# Designing a minibinder for an Oscillospiraceae acyl-CoA thioesterase

The binder covers a surface of this Oscillospiraceae acyl-CoA thioesterase where an exposed β-strand edge runs beside a short helix. The starting design, a 65-residue minibinder, pairs its third strand with that edge and lays its first helix alongside. All structures and binding effects described here are computed, and none has been measured.

Target sequence: MKVVHHSNYIRWMEEARVYYLDKWGYNFRDLEESGLVSPVVSVTGRFVTSAEFTDEIIIYIGVSDLKSAKFVMNYRMIRESDGALVFEGESVHCFIREDRSIIRLERDLPGLYNKLKELKEQKDPD

Starting binder sequence: MTVTAYITIRRRDGGKRIVFRAEPEAPGATLREAMRAAEAAALDVIDEYNDPGEYRIRFVPEFDD

Computed backbone of the complex, before any changes:
């Protein structure tokens, strides 16, 4: 059976998130060296239709919400061959310091905050 | 330290939402390690669940004092 296991869609959400954080200069090594941890608060998802491993999947990422300490990313996974929505989901994130205090995004990570705001204002994710 | 995952999941056919509590087999030395273990435990629940339609995972850390 060549069907993609459900957990793979969830792992793909993480991979997309890590890729964009790294692209924006906020990779895990730099964050840990600065004393920050980025826990996942929650994840939601909907398994719309099955995909096979030979399918080409396009992952669209966006920002659904941006608050002082939390942000919500959204994901849509589209099968390229027929445009079918395979999976959609959201994840909620924050950053905390070593002392467990919560990072204020605009104040403490303004570069990242501005990128998240930019994504939130897009009508059609790329 | 430990992070517990709570998974609320529903069948594709729109059945009743079921809640699972997933604890990793071993505690993590760091929050990052504990989160990864909780994620792995939650993914196992989802992969074993029959015909899932939608889910929510909530991560709850417990810090040692």
């Amino acid at each position: 059976m060549k069907v993609v296991h459900h957990s793979n869609y969830i792992r793909w959400m993480e991979e997309a998130r890590v890729y964009y954080l790294d692209k924006w200069g906020y990779n895990f090594r730099d964050l840990e060296e600065s004393g920050l941890v980025s826990p996942v608060v929650s994840v939601t998802g909907r398994f719309v239709t099955s995909a096979e491993f030979t399918d080409e999947i396009i992952i669209y990422i966006g920002v659904s919400d941006l608050k002082s300490a939390k942000f919500v990313m959204n994901y849509r996974m589209i099968r390229e061959s027929d445009g079918a929505l395979v999976f959609e989901g959201e994840s909620v994130h924050c950053f905390i310091r070593e002392d467990r205090s919560i990072i204020r995004l605009e104040r403490d990570l303004p570069g990242l905050y501005n990128k998240l705001k930019e994504l939130k204002e897009q009508k059609d994710p790329d | 330290m430990t992070v517990t995952a709570y998974i609320t999941i529903r069948r594709r056919d729109g059945g009743k939402r079921i809640v699972f509590r997933a604890e990793p087999e071993a505690p993590g030395a760091t929050l990052r390690e504990a989160m990864r273990a909780a994620e792995a435990a939650a993914l196992d629940v989802i992969d074993e669940y029959n015909d899932p339609g939608e889910y929510r995972i909530r991560f709850v850390p417990e810090f040692d004092d």

Each candidate adds mutations to the best design so far and is compared with it. Mutations always refer to the binder, and the target's residues are marked as such.

## The paired strand and its neighbors

In the Leu31Ala, Pro52Gly and Phe59Asp variant, the predicted interaction is greatly weakened. No reliable bound arrangement emerges. The original side chains rest on target Val37 and Ile96, His6 and Phe47, and Val40, respectively, so stripping nonpolar surface from three sites is a plausible cause.

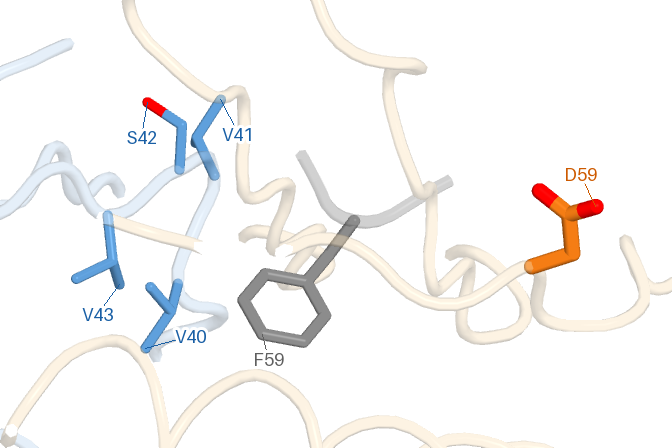
Phe59Asp is overlaid on the earlier pose near target Val40 to Val43, with the old side chain gray, the new one orange and the target blue. Here and below, any dashes link polar atoms that lie close in one sampled model; a bond that most other predictions lack is treated as absent in the text.

Arg32Leu, Gly53Phe and Glu54Asn together appear highly detrimental to predicted binding. Leucine cannot keep Arg32's salt bridge to target Glu32, while Gly53 pairs with target Phe47 and Glu54 lies against target Arg46. Without a dependable model of the complex, their effects cannot be separated.

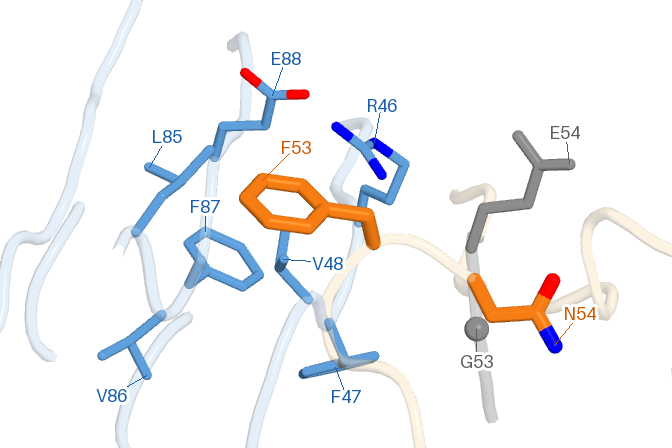
Gly53Phe and Glu54Asn are overlaid on the earlier pose near target Arg46, Phe47 and Phe87.

With Pro52Ala, Ile57Ala and Phe59Leu applied, modelled binding is sharply reduced. The binder finds no convincing placement. Residues 57 and 59 normally form backbone hydrogen bonds with target Val43 and Val41, and smaller side chains may support this pairing less well.

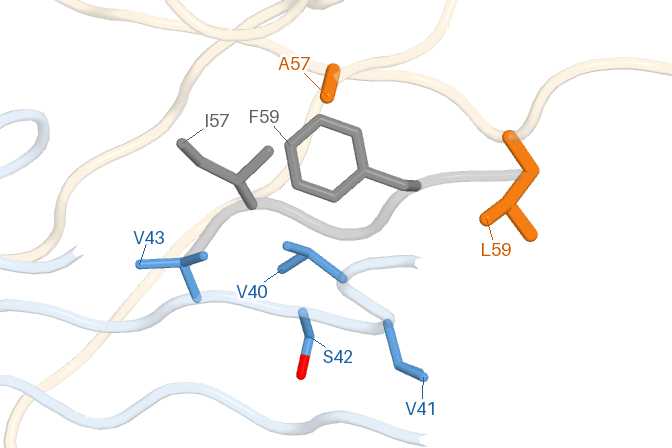
Phe59Leu and Ile57Ala are overlaid on the earlier pose beside target Val40 to Val43.

For Pro52Asp and Ile57Pro, the predicted outlook is strongly negative. The docking is again uncertain. Proline lacks the amide hydrogen used in strand pairing, which probably matters opposite target Val43, and aspartate brings charge to a site beside target Phe47.

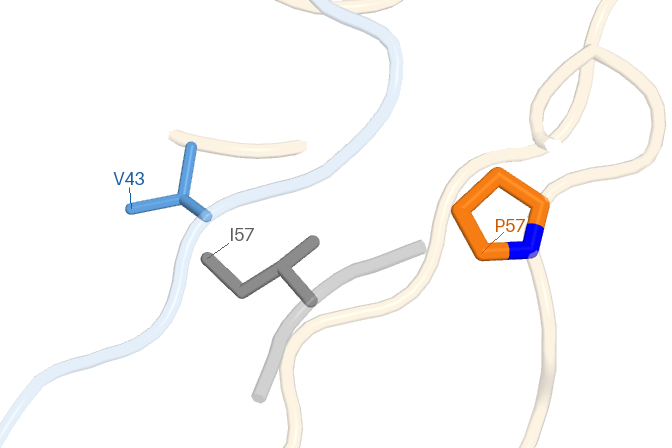
Ile57Pro is overlaid on the earlier pose opposite target Val43.

Ile57Arg with Phe63Leu is computed to be a large loss. No trustworthy complex forms. Arginine may suit the nonpolar surroundings of target Val43 poorly, though the mutation of Phe63, which lies against target Arg100, could also contribute.

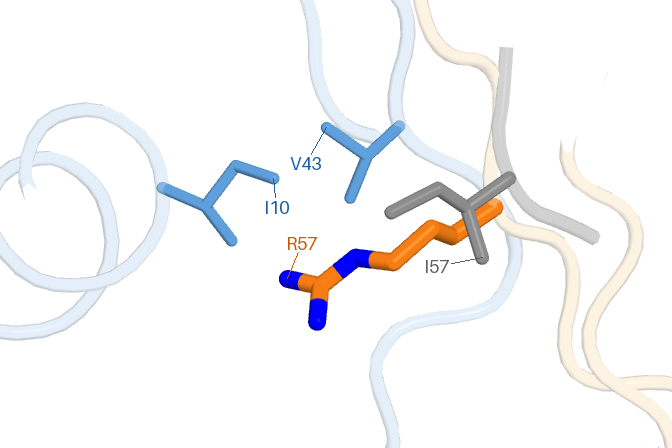
Ile57Arg is shown with target Ile10 and Val43.

## The binder's first helix

In the Glu39Ile and Asp64Glu variant, the predicted interaction is preserved. Isoleucine removes a like-charge approach to target Glu14 but makes no lasting contact, and neither residue at 64 engages the target steadily. Relieving that repulsion seems insufficient here, and the starting design remains the reference.

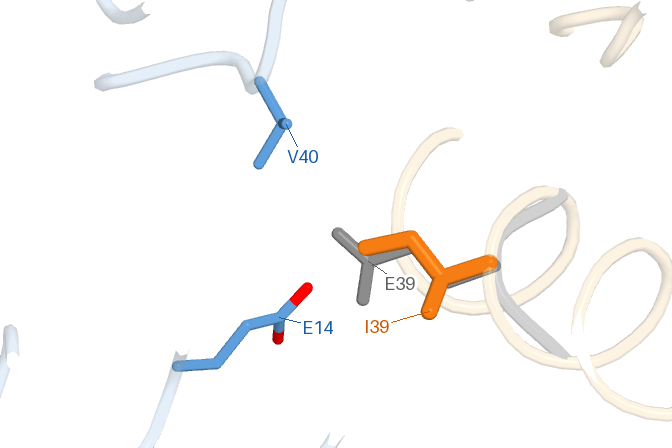
Glu39Ile is shown with target Glu14 and Val40.

Met35Gln, Glu39Met and Leu43Met appear beneficial to predicted binding. Gln35 keeps the contact with target Val40 and adds a hydrogen bond to its backbone. Met39 exchanges the repulsion for contact with target Ile10, while Met43, like leucine, covers target Ser7, Ile10 and Arg11. Binder Leu31 also reaches target Pro39. The added contacts may explain the gain, and all three mutations carry forward.

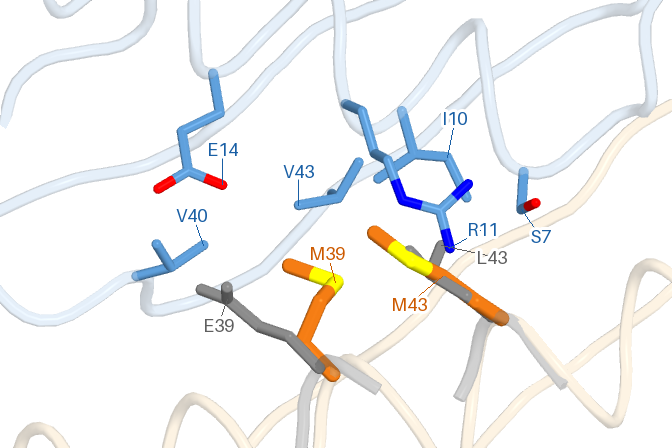
Leu43Met and Glu39Met are shown near target Ser7, Ile10, Arg11 and Glu14.

## The patch around target Ile10 and Phe47

With Asp47Asn, Tyr55Thr and Phe63Leu applied, modelled binding is reduced. Tyr55 spans target Ile10, Val43, Thr44, Gly45, Phe47 and Phe87, whereas threonine reaches only Gly45 and Phe47. Asn47 keeps the hydrogen bonds to target Ser7 but loses the one to His6, and Leu63 still meets target Arg100. The missing ring is the likeliest cause.

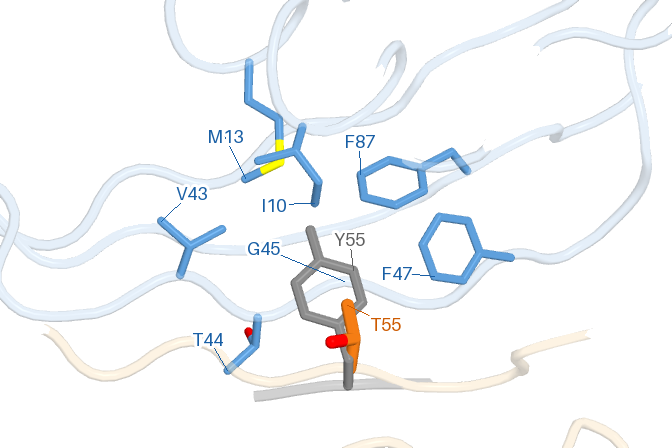
Tyr55Thr is shown among target Ile10, Val43, Phe47 and Phe87.

For Gly53Val and Tyr55Phe, the predicted outlook is positive. Both keep their backbone pairing and Phe55 retains all the tyrosine's contacts, although binder Arg12 loses its hydrogen bonds to target Phe47 and Val48. The contacts do not explain the gain. Valine may stabilize the strand, or the nonpolar patch may prefer a ring without a hydroxyl. Both mutations are kept.

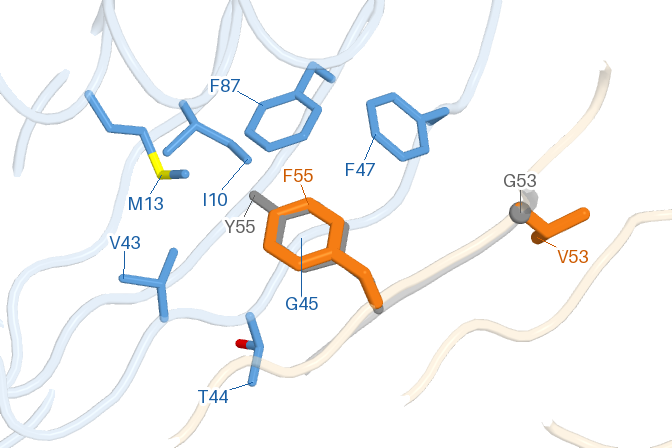
Tyr55Phe and Gly53Val are shown with target Ile10, Gly45, Phe47 and Phe87.

Met43Phe, Tyr49Ser and Ile57Trp amount to a computed loss. Phe43 meets the same residues as methionine, and Ser49 gives up a faint contact with target His6. Trp57 gains contact with target Ile10 and Val43 while binder Met39 loses Ile10, suggesting that the larger rings displace existing packing.

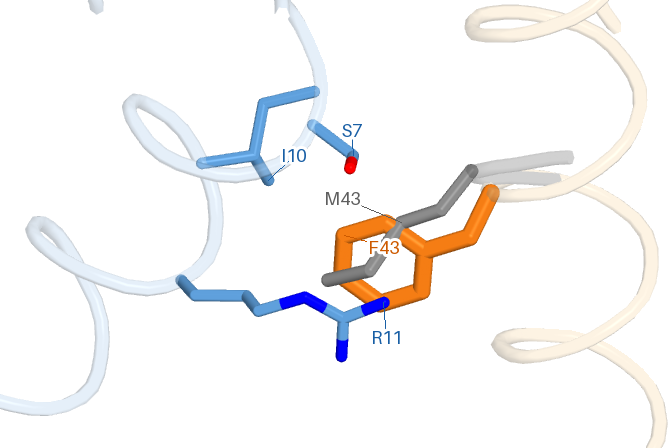
Met43Phe is shown against target Ser7, Ile10 and Arg11.

In the Gln35Tyr and Phe55Leu variant, the predicted interaction is weakened. Tyr35 trades the hydrogen bond and packing at target Val40 for contact with Pro39, which binder Leu31 loses. Leu55 keeps its backbone pairing but packs only against target Ile10 and Phe47. Like threonine, it seems too small for the patch.

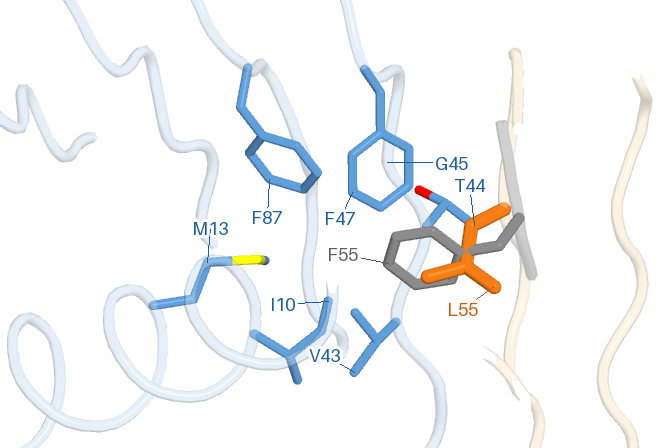
Phe55Leu is shown among target Ile10, Val43, Phe47 and Phe87.

## The loop near target His6 and the flanking contacts

Met43Phe, Pro52Asp and Asp64His appear highly detrimental to predicted binding. Phe43 keeps its neighbors, but binder Met39 again loses target Ile10. Asp52 leaves target His6 and only grazes Phe47 and Val48, while His64 drops a backbone hydrogen bond that Asp64 now makes to target Arg100. Binder Arg12 also approaches the like-charged target Arg46, so several changes could share responsibility.

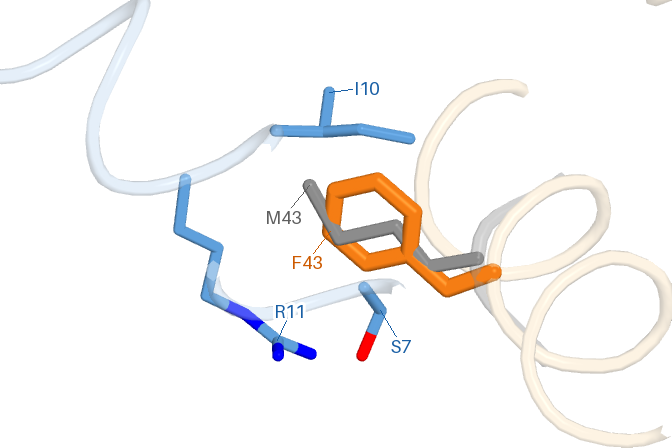
Met43Phe is shown beside target Ser7, Ile10 and Arg11.

With Ala40Glu, Pro52Ile and Arg58Asp applied, modelled binding is enhanced. Glu40 forms a salt bridge with target Arg11, where alanine made no steady contact. Ile52 keeps proline's packing against target His6 and Phe47 and adds a backbone hydrogen bond to His6. Binder Ile46 also reaches that histidine, although Asp47 loses its bond to it. Residue 58 remains peripheral, so the first two mutations are the likelier contributors. All three carry forward.

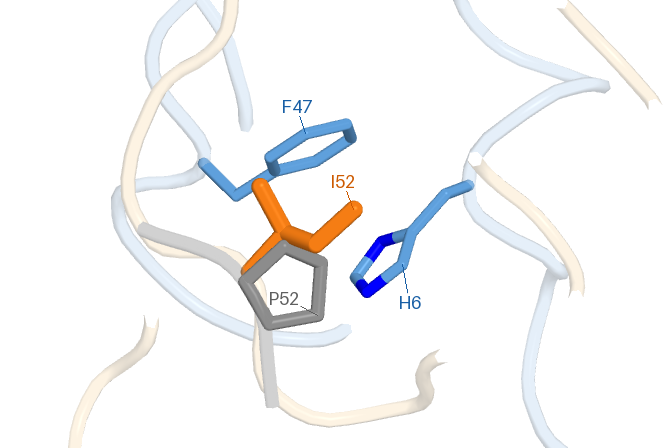
Pro52Ile is shown with target His6 and Phe47.

For Ile57Leu and Phe59His, the predicted outlook is strongly negative. Both keep their backbone hydrogen bonds, and Leu57 even touches target Val43. However, His59 and binder Gln35 both stop packing against target Val40. A polar ring may cover this valine poorly, and losing β-branching at 57 may loosen the strand.

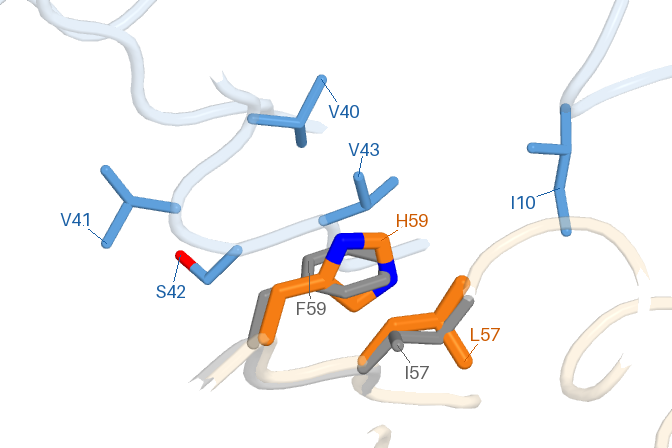
Ile57Leu and Phe59His are shown with target Ile10 and Val40 to Val43.

Glu40Trp, Met43Trp and Asp47Leu give a computed loss. The salt bridge to target Arg11 disappears, Trp43 retains only target Ile10, and Leu47 exchanges hydrogen bonds to target Ser7 for contact with His5. Binder Ile46 and Ile52 also lose target His6. Nonpolar bulk seems a poor substitute for these polar pairings.

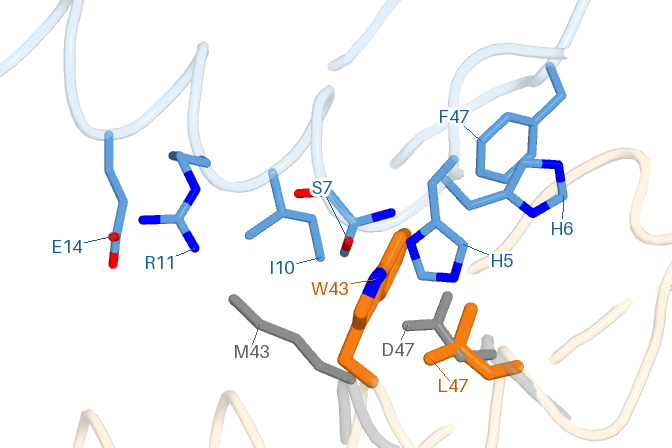
Met43Trp and Asp47Leu are shown near target His5, Ser7, Ile10 and Arg11.

In the Asp47Tyr, Ile52Tyr and Phe59Arg variant, the predicted interaction is greatly weakened. No credible bound model results. The mutations remove the carboxylate facing target Ser7, add bulk near target His6 and put charge beside target Val40, any of which could be disruptive.

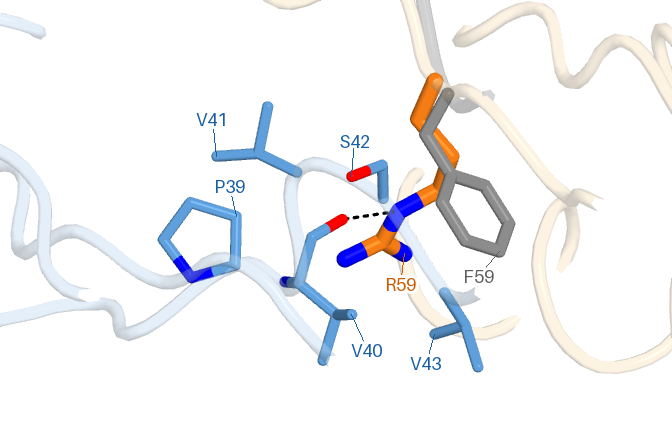
Phe59Arg is overlaid on the earlier pose near target Pro39 to Val43.

Arg36Glu and Asp65Asn appear inconsequential for predicted binding. Arg36 bridges to target Glu14 but also sits near the like-charged target Arg11, so losing both effects may balance out. Asn65 gives up a salt bridge to target Arg100, suggesting that this terminal pairing matters little. Neither mutation is kept.

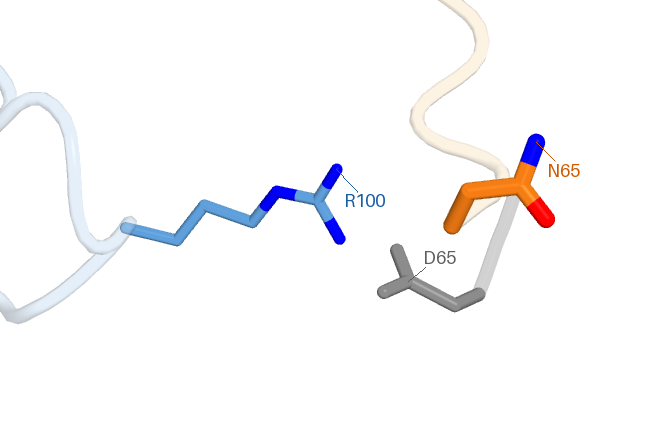
Asp65Asn is shown with target Arg100.

With Ile46Asn, Ile52Leu and Arg56Leu applied, modelled binding is sharply reduced. Asn46 loses target His6, and Leu52 keeps its packing but lacks the hydrogen bond to that histidine. Leu56 only brushes target Thr44, where arginine lay against it. These losses seem to outweigh a new backbone hydrogen bond from binder Phe55 to target Thr44.

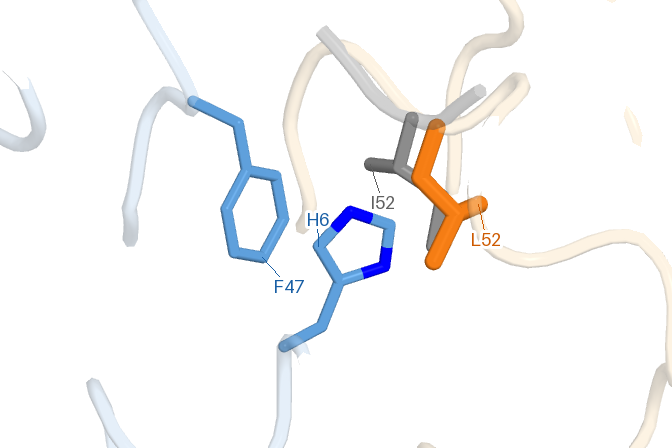
Ile52Leu is shown beside target His6 and Phe47.

For Arg32Lys and Phe59Leu, the predicted outlook is neutral. Lysine keeps the salt bridge to target Glu32, and leucine keeps both the packing on target Val40 and the pairing with Val41. This hints that the earlier loss involving Phe59Leu owed more to Pro52Ala or Ile57Ala, although the background differs. The best design so far is unchanged.

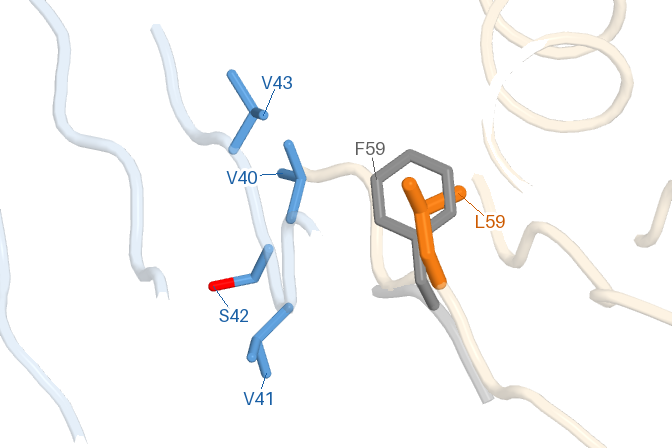
Phe59Leu is shown beside target Val40 to Val43.

## What the target wants from a binder

The best design overall carries Met35Gln, Glu39Met, Ala40Glu, Leu43Met, Pro52Ile, Gly53Val, Tyr55Phe and Arg58Asp. It is predicted to bind far better than the starting design, with a confidently modelled interface.

Final binder sequence: MTVTAYITIRRRDGGKRIVFRAEPEAPGATLREAQRAAMEAAMDVIDEYNDIVEFRIDFVPEFDD

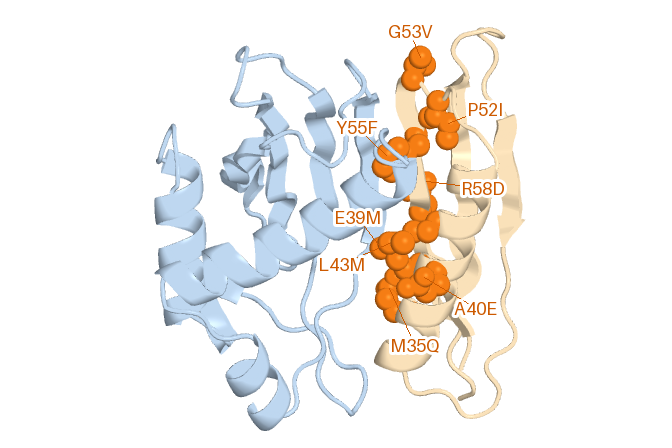
The final complex shows the target in pale blue, the binder in pale orange and the side chains that differ from the start as orange spheres.

The predictions favor a strand that pairs binder positions 53, 55, 57 and 59 with target Phe47, Gly45, Val43 and Val41. They favor valine at 53, an aromatic ring at 55, isoleucine at 57, and phenylalanine or leucine at 59 to cover target Val40. Isoleucines at 46 and 52 suit the surface around target His6.

On the helix, they favor Leu31 against target Val37, Pro39 and Ile96, Gln35 bonding to the target Val40 backbone, and flexible methionines at 39 and 43. Charges fit where they have partners: arginine or lysine at 32 for target Glu32, Glu40 for target Arg11, and Asp47 for target Ser7. The salt bridges at 36 and 65 look dispensable.

Because mutations were always tested in groups, each preference is an inference. With that limit, the predictions argue against shrinking residue 55, replacing Ile57, putting polar or charged side chains at 59, placing aspartate at 52, and crowding position 43 with large rings.